# Mutating a nanobody against dynein light chain

The starting design was a nanobody modelled against the side of dynein light chain, with its CDR2 loop on a helix and its CDR3 loop along the target's N-terminal segment.

Target: MSERKAVIKNADMSEEMQEDAIHIAAGAIDKHDLEKDIAANIKKDFDRKYHPTWHCIVGRHFGSYVTHETHNFIYFYLDDRAFLLFKSG

Starting nanobody: QVQLVESGGGLVQAGGSLRLACIASGRTSSTKTYAWFRQAPGKEREFVAAIWRLSGYTYYGESVKGRFTISRDNAKNTVYLQMNRLKPEDTAVYFCAAEENEYTIDFSESDADFWGQGTQVTVSS

Predicted complex (target, then binder):
Amino acid sequence: MSERKAVIKNADMSEEMQEDAIHIAAGAIDKHDLEKDIAANIKKDFDRKYHPTWHCIVGRHFGSYVTHETHNFIYFYLDDRAFLLFKSG
Amino acid sequence: QVQLVESGGGLVQAGGSLRLACIASGRTSSTKTYAWFRQAPGKEREFVAAIWRLSGYTYYGESVKGRFTISRDNAKNTVYLQMNRLKPEDTAVYFCAAEENEYTIDFSESDADFWGQGTQVTVSS
């Protein structure tokens, strides 16, 4: 049986929203092969549930530096992929 | 530091329903996931269902999907398993389990940090 673990590295986000991010990311991975499609899925779901404008980056190795709205930021790993999700704009 | 106590097991005829409860006590604030597993005689423990404590997201094993419903009442620190349309193959000891501090998407036996003592469910044909 496959084990997929999420590890939150940094978050400025309610715990319920953090769970939403992880859950939505797991579903997006199951539906899409390309990281850009995974990121799009996550961003669109968050825009729908938590209002625009969200941004999402998915990858294995990247640096990032972003400005985000207070309480609307999470950076986490799901297995070996990093997920950056934040609201700005 | 979390104690889990199951209740609600018993004997039921095939096609019947049963509701299990698991009461969590101790420091439950770090618990991320509650789950139910079951073990039939001579078999490995099998994942049944899991629920994320805060959001309420649920996951089900394929053999019970559509028939069983996991839920929780965080005010009472209680997790429930509603089992409908029971079959003889559902006969097993049912265990409540909890995972602290981490989320595991495809929750397995090795991910549980705490276990209850189990409650017997017997489904007669």
């Amino acid at each position: 049986m496959s084990e997929r673990k999420a590890v939150i590295k940094n978050a400025d986000m309610s715990e319920e929203m953090q769970e939403d991010a992880i859950h939505i990311a797991a579903g997006a991975i199951d539906k899409h092969d390309l990281e850009k499609d995974i990121a799009a899925n996550i961003k669109k779901d968050f825009d729908r549930k938590y209002h625009p404008t969200w941004h999402c980056i998915v990858g294995r190795h990247f640096g990032s530096y972003v400005t985000h709205e207070t309480h609307n930021f999470i950076y986490f790993y799901l297995d070996d992929r990093a997920f950056l999700l934040f609201k700005s704009g | 530091q979390v104690q889990l106590v199951e209740s609600g097991g018993g004997l039921v005829q095939a096609g019947g329903s049963l509701r299990l409860a698991c009461i969590a006590s101790g420091r439950t604030s770090s618990t991320k996931t509650y789950a139910w597993f079951r073990q039939a005689p001579g078999k490995e423990r099998e994942f049944v269902a899991a629920i994320w404590r805060l959001s309420g997201y649920t996951y089900y094993g394929e053999s019970v999907k559509g028939r069983f419903t996991i839920s929780r009442d965080n005010a009472k620190n209680t997790v429930y398993l509603q089992m409908n349309r029971l079959k003889p193959e559902d006969t097993a000891v049912y265990f409540c389990a909890a995972e602290e501090n981490e989320y595991t998407i495809d929750f397995s036996e090795s991910d549980a940090d705490f276990w209850g003592q189990g409650t017997q469910v017997t489904v007669s044909s």

Numbering is sequential along each chain, not an antibody scheme. Structures and outcomes alike were computed, not measured, with every effect drawn from a predicted interface.

In CDR2, Trp52, Leu54, Ser55, Tyr57 and Tyr59 covered the target helix from Glu15 to His23. In CDR3, Tyr103 and Ile105 made backbone hydrogen bonds with the target's Ala6 and Arg4, while acidic side chains formed salt bridges with its Lys5 and Arg4.

Each step was compared with the reference, the best design so far. Below, mutations are always the nanobody's, and their contact partners are the target's.

## Step 1: Tyr57Phe

Against the starting design, Tyr57Phe was computed to be negative for binding. Tyr57 had hydrogen-bonded to Asp20 and rested against His23. The variant had no reliable pose, but losing the hydroxyl that could pair with Asp20 is a plausible cause.

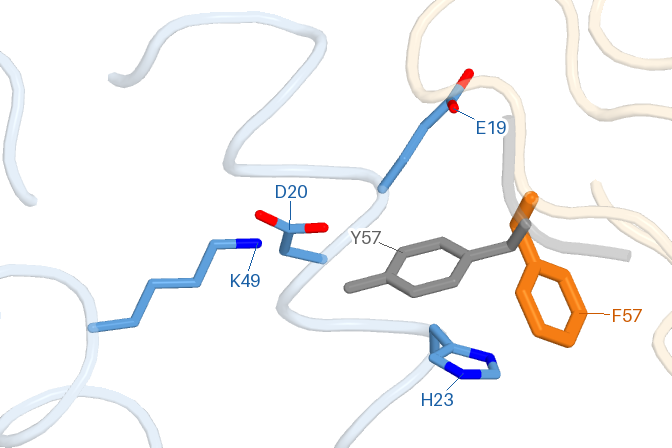
Tyr57Phe near Asp20 and His23, with the old side chain gray, the new one orange and target residues blue. Here and below, any dashes link polar atoms that lie close in one sampled model; the text counts only contacts that most of the models share.

## Step 2: Arg53Ser + Tyr57Val + Glu99Lys + Ser108Leu

The model suggested that this set lowered affinity, and it could not place the variant confidently. Valine and leucine could not reproduce side-chain hydrogen bonds to Asp20 and Glu3, while Glu99Lys turned Lys5's salt-bridge partner into a like charge. Any of these could have contributed.

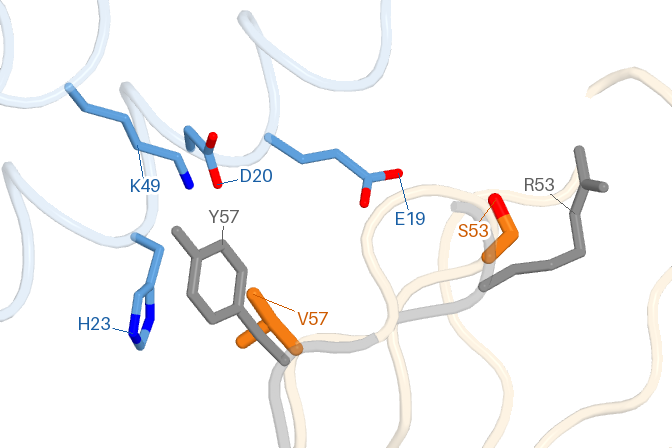
Tyr57Val and Arg53Ser near Glu19, Asp20 and His23.

## Step 3: Glu102Tyr

Adding Glu102Tyr was expected to make little difference to binding. The salt bridge to Lys5 gave way to a glancing contact with Ala6, and Ser110 lost its hydrogen bond to Glu3. That salt bridge seemed dispensable, but the reference stayed.

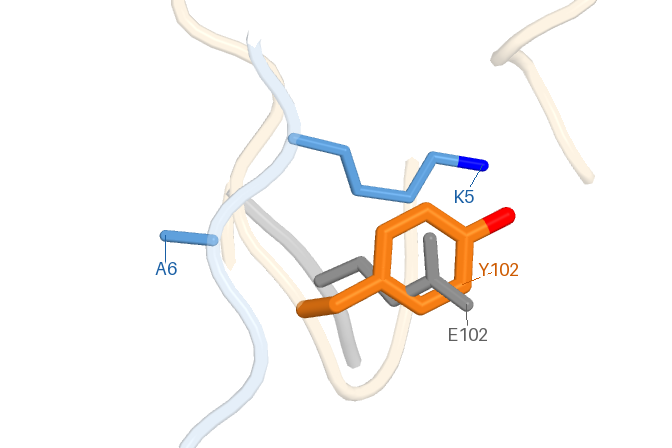
Glu102Tyr beside Lys5 and Ala6.

## Step 4: Arg53His

With Arg53His, the predicted hold on the target loosened, and the pose was uncertain. Arg53 had only grazed Glu19, so direct contacts explain little. Its positive charge may have suited the acidic helix.

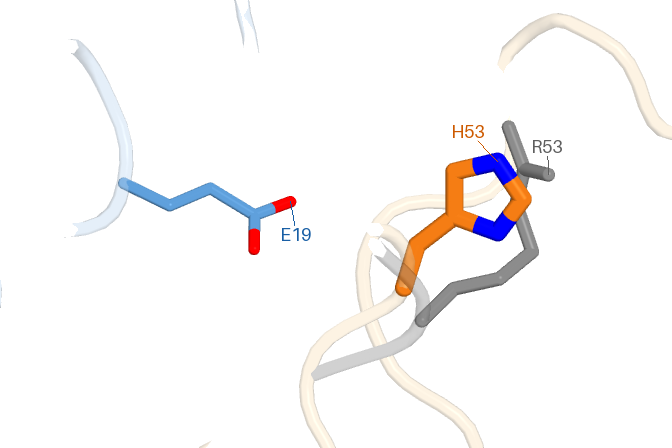
Arg53His beside Glu19.

## Step 5: Ser55Gly + Tyr57Pro + Tyr59Leu + Ser108Thr

These mutations came out negative for computed binding, with no dependable pose. The CDR2 changes removed side chains that had hydrogen-bonded to Glu19, Asp20 and His23. Glycine and proline may also have reshaped the loop.

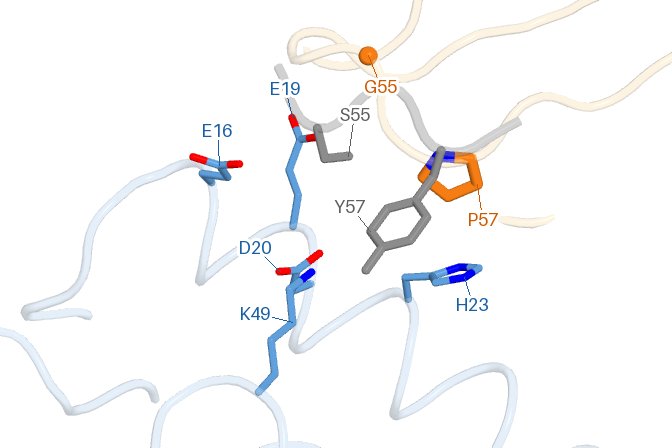
Tyr57Pro and Ser55Gly near Glu19, Asp20 and His23.

## Step 6: Trp52Phe + Tyr57Asn + Tyr59Arg + Asp111Leu

The model put affinity higher with this set, which became the reference. Phe52 still covered Glu19, Ile22 and His23, and Asn57 preserved the Asp20 hydrogen bond, although Arg59 gave up contact with His23. Leu111 traded a salt bridge with Lys5 for packing against Glu3, where the aspartate had been a like charge. Leu54 also gained contact with Glu16 and Glu19. No single mutation could be credited.

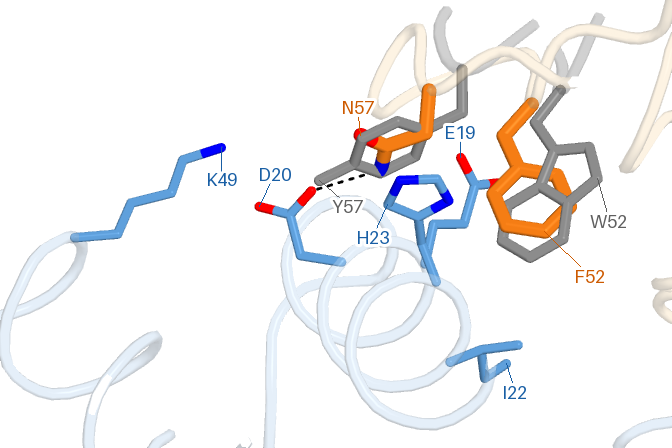
Trp52Phe and Tyr57Asn near Glu19, Asp20, Ile22 and His23.

## Step 7: Arg53Ala + Ser55Gly + Leu111Tyr

Adding these was expected to make binding much weaker, and no convincing pose emerged. Ser55 lost the hydroxyl available to Glu19, position 53 lost its charge, and a bulkier residue replaced the leucine against Glu3. Their effects could not be separated.

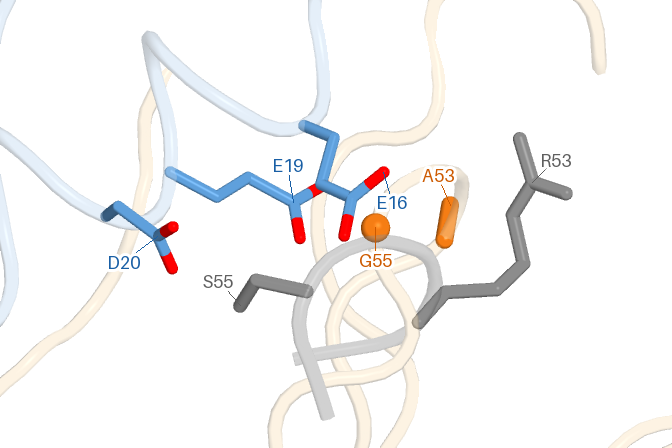
Ser55Gly and Arg53Ala near Glu16, Glu19 and Asp20.

## Step 8: Asn57Asp + Tyr103Met + Thr104Ser + Ile105Leu

With this combination, the modelled hold loosened sharply and the pose became unreliable. Asp57 would put a negative charge beside Asp20, and methionine could not replace Tyr103's hydrogen bond to Glu19. Both are plausible liabilities.

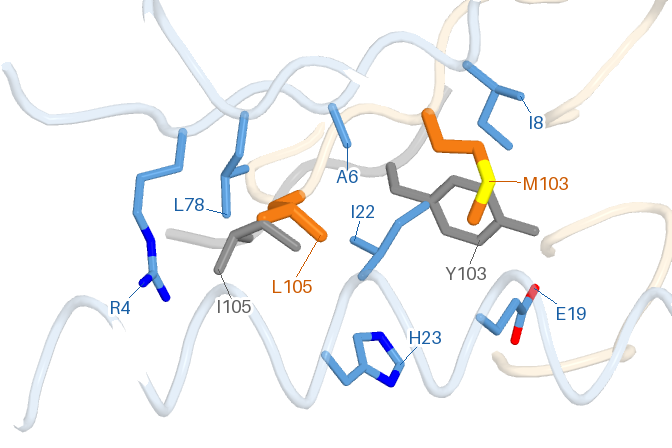
Tyr103Met and Ile105Leu near Arg4, Ala6, Glu19 and Ile22.

## Step 9: Leu54Asn

Leu54Asn was computed to be strongly negative for binding, leaving no trustworthy pose. Leucine had lain against Glu15, Glu16 and Glu19. Glutamates have nonpolar stems beneath their charged tips, and a small polar residue probably covered these poorly.

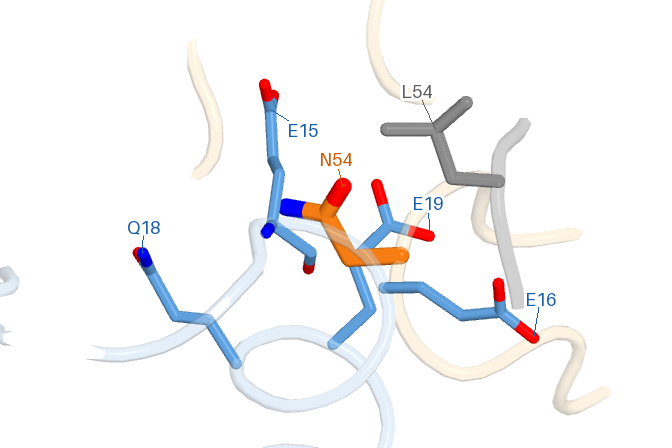
Leu54Asn near Glu15, Glu16 and Glu19, with the variant laid onto the earlier design's pose.

## Step 10: Phe52Trp + Ser55Asp + Tyr103Phe + Thr104Ser

The model suggested much lower affinity for this set and found no confident placement. Asp55 would confront Glu19 with a like charge, while Phe103 lacked the hydroxyl to bond with it. Disruption around that glutamate is one reasonable reading.

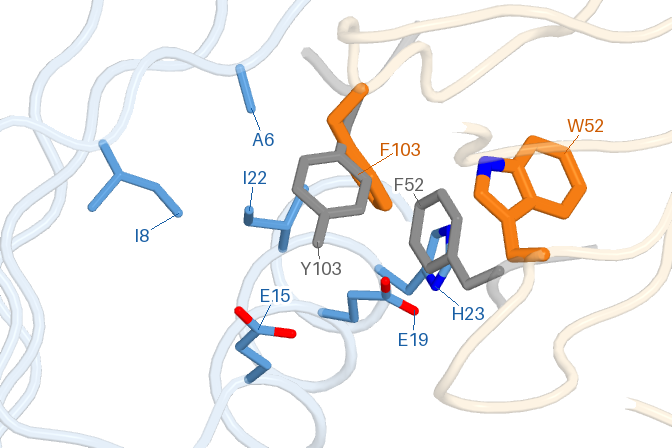
Tyr103Phe and Phe52Trp near Glu19, Ile22 and His23.

## Step 11: Leu54Phe

Adding Leu54Phe was expected to make binding much tighter, and it became the reference. Phenylalanine kept the packing against Glu15 and Glu19 and the backbone hydrogen bond to Glu19, but let go of Glu16. The contacts alone do not explain the gain, though a broad ring may cover glutamate stems better than leucine or asparagine.

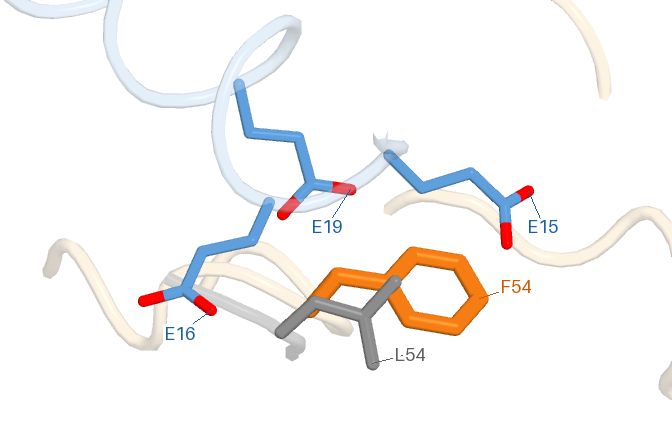
Leu54Phe against Glu15, Glu16 and Glu19.

## Step 12: Thr33Gln + Glu102Tyr + Thr104Ser

With these mutations, the predicted hold tightened, and all were carried forward. Tyr102 lay against Lys5 in place of the salt bridge, and Ile105 gained contact with Ala26. Position 33 made no stable contact before or after, and position 104 only brushed the target. Glu102Tyr alone had been neutral in an earlier background, so the source of the gain was unclear.

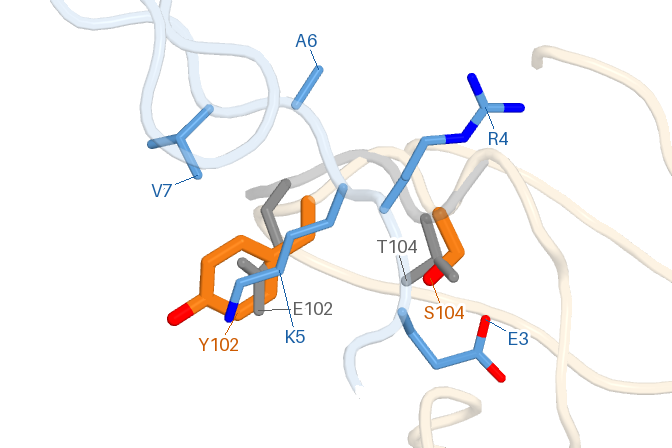
Glu102Tyr and Thr104Ser along Glu3, Arg4, Lys5 and Ala6.

## Step 13: Tyr103His

Tyr103His proved strongly negative for computed binding. Tyrosine had linked strand to helix, bonding to Ala6 through its backbone and to Glu19 through its side chain while resting on Ile22. Histidine merely skimmed Glu3, Arg4 and Lys5, perhaps too short to span the gap. A new Ser110 hydrogen bond to Glu3 did not compensate.

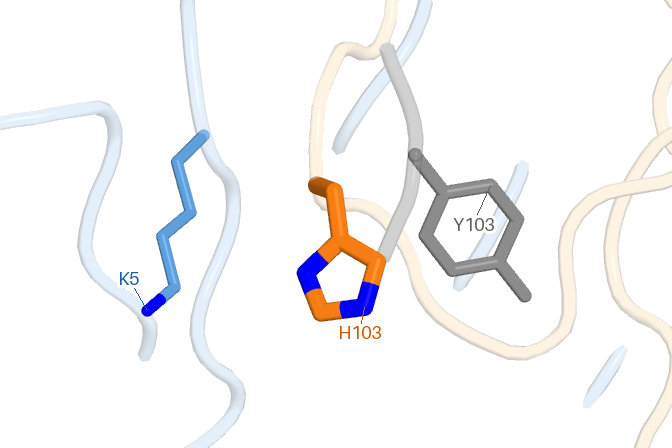
Tyr103His near Lys5, with the old binder laid onto the new pose.

## Step 14: Phe52Leu

The model left affinity far lower with Phe52Leu. Leucine still touched Glu19 and His23 but no longer reached Ile22. Tyr103 lost its hydrogen bond to Glu19, and packing by Asn57 and Asp106 also slipped, suggesting that the ring had supported both loops.

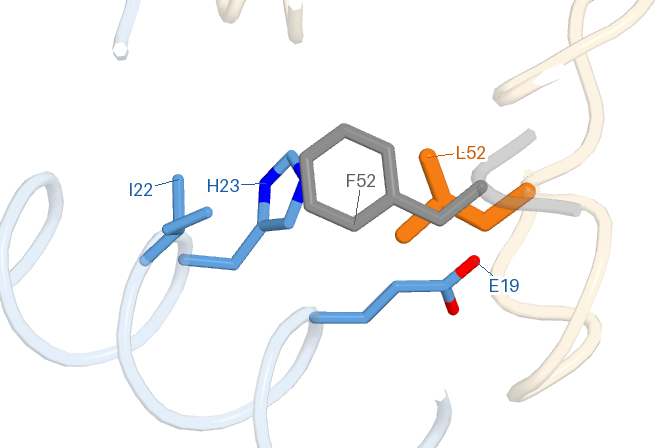
Phe52Leu beside Glu19, Ile22 and His23.

## Step 15: Arg59Gly + Tyr103Thr + Asp106Ser + Ser108Ala

Adding this set was expected to weaken binding greatly. Thr103 made only faint contacts, Ser106 could not keep the Arg4 salt bridge, and Ile105 lost its backbone bond to Arg4. Tyr102 took over the bonds to Ala6 and Glu19, as though CDR3 had slid along the strand.

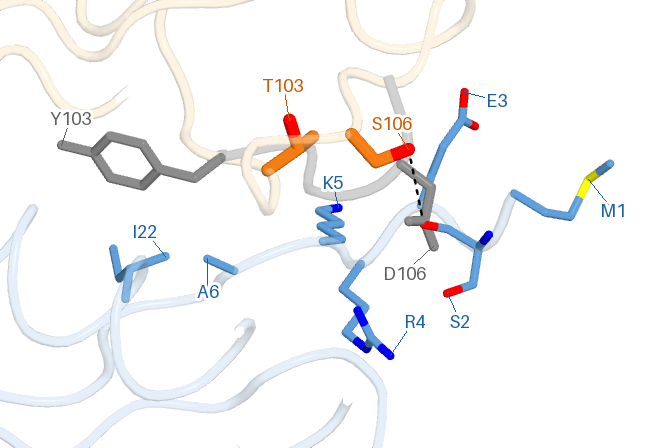
Tyr103Thr and Asp106Ser near Glu3, Arg4, Ala6 and Ile22.

## Step 16: Ser55Tyr + Tyr103His + Asp106Gln

With these, the modelled hold loosened greatly and no pose could be trusted. Tyr103His had already been costly alone. Crowding Glu19 with a large ring and removing the charge paired with Arg4 may have added to that.

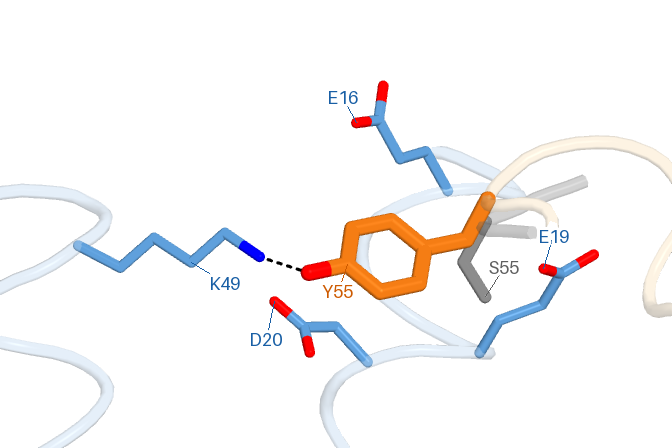
Ser55Tyr near Glu16, Glu19 and Asp20.

## Step 17: Ser108Arg

Ser108Arg was computed to be positive for binding and became the reference. Serine had hardly reached Glu3. Arginine lay against Met1 and made a backbone hydrogen bond to Glu3, as did neighbouring Phe107. No salt bridge appeared, so the benefit may have come from seating the loop more closely.

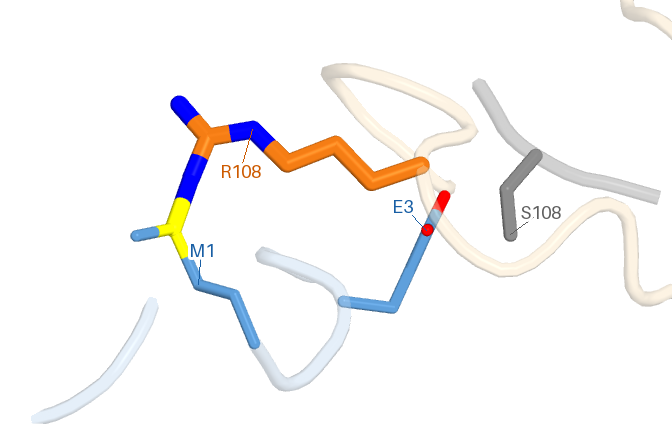
Ser108Arg beside Met1 and Glu3.

## Step 18: Ser55Gln

The model suggested that Ser55Gln left affinity much lower. The longer side chain hydrogen-bonded to Asp20 instead of Glu19, and Asn57 lost its own bond to Asp20. Phe107 and Glu109 also lost contacts with Glu3. Glutamine seemed to overshoot and displace a neighbour.

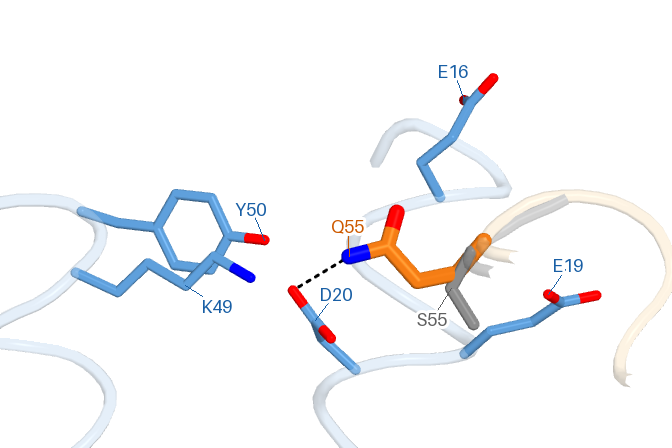
Ser55Gln near Glu16, Glu19 and Asp20.

## Step 19: Phe52Trp + Phe54Leu + Tyr102Trp + Ser104Thr

Adding these was expected to make binding far weaker. Trp52 kept only Glu19, losing Ile22 and His23. Hydrogen bonds from Tyr103 to Glu19 and from position 104 to Glu3 disappeared, while Trp102 stayed against Lys5. Undoing the favourable Leu54Phe probably contributed.

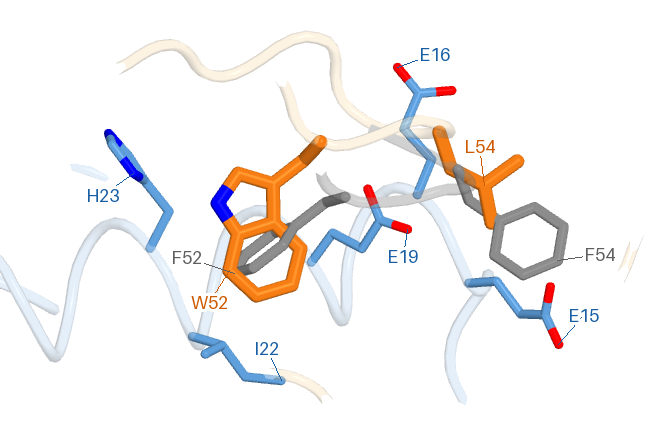
Phe54Leu and Phe52Trp near Glu15, Glu19, Ile22 and His23.

## The resulting design

The best design came from step 17, with a confidently modelled interface and far stronger predicted binding than the start. It carried Thr33Gln + Trp52Phe + Leu54Phe + Tyr57Asn + Tyr59Arg + Glu102Tyr + Thr104Ser + Ser108Arg + Asp111Leu.

Final nanobody: QVQLVESGGGLVQAGGSLRLACIASGRTSSTKQYAWFRQAPGKEREFVAAIFRFSGNTRYGESVKGRFTISRDNAKNTVYLQMNRLKPEDTAVYFCAAEENYYSIDFRESLADFWGQGTQVTVSS

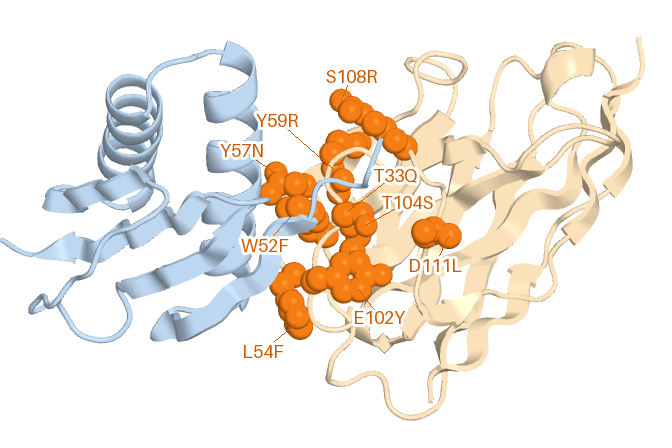
The final complex, with the target pale blue, the nanobody pale orange and side chains that differ from the start as orange spheres.

## What the target wants

On the helix, the predictions favored a cluster of contacts around the target's Glu19. The nanobody's Phe52 and Phe54 supplied nonpolar cover, small Ser55 hydrogen-bonded to Glu19, and Arg53 was best left in place. Position 57 suited a neutral hydrogen-bond donor for the target's Asp20.

In CDR3, the predictions favored Tyr103 bridging the target's strand and helix, with Ile105 pairing backbone to backbone with the target's Arg4. Asp106 supplied a salt bridge to that arginine, and Arg108 lay against the target's N terminus. Salt bridges to its Lys5 appeared negotiable.

The predictions argued against smaller side chains at 52, 54 or 103, a longer one at 55, and a purely nonpolar one at 57. Acidic residues facing the target's Glu19 and Asp20 also looked risky, although they were only tried alongside other mutations.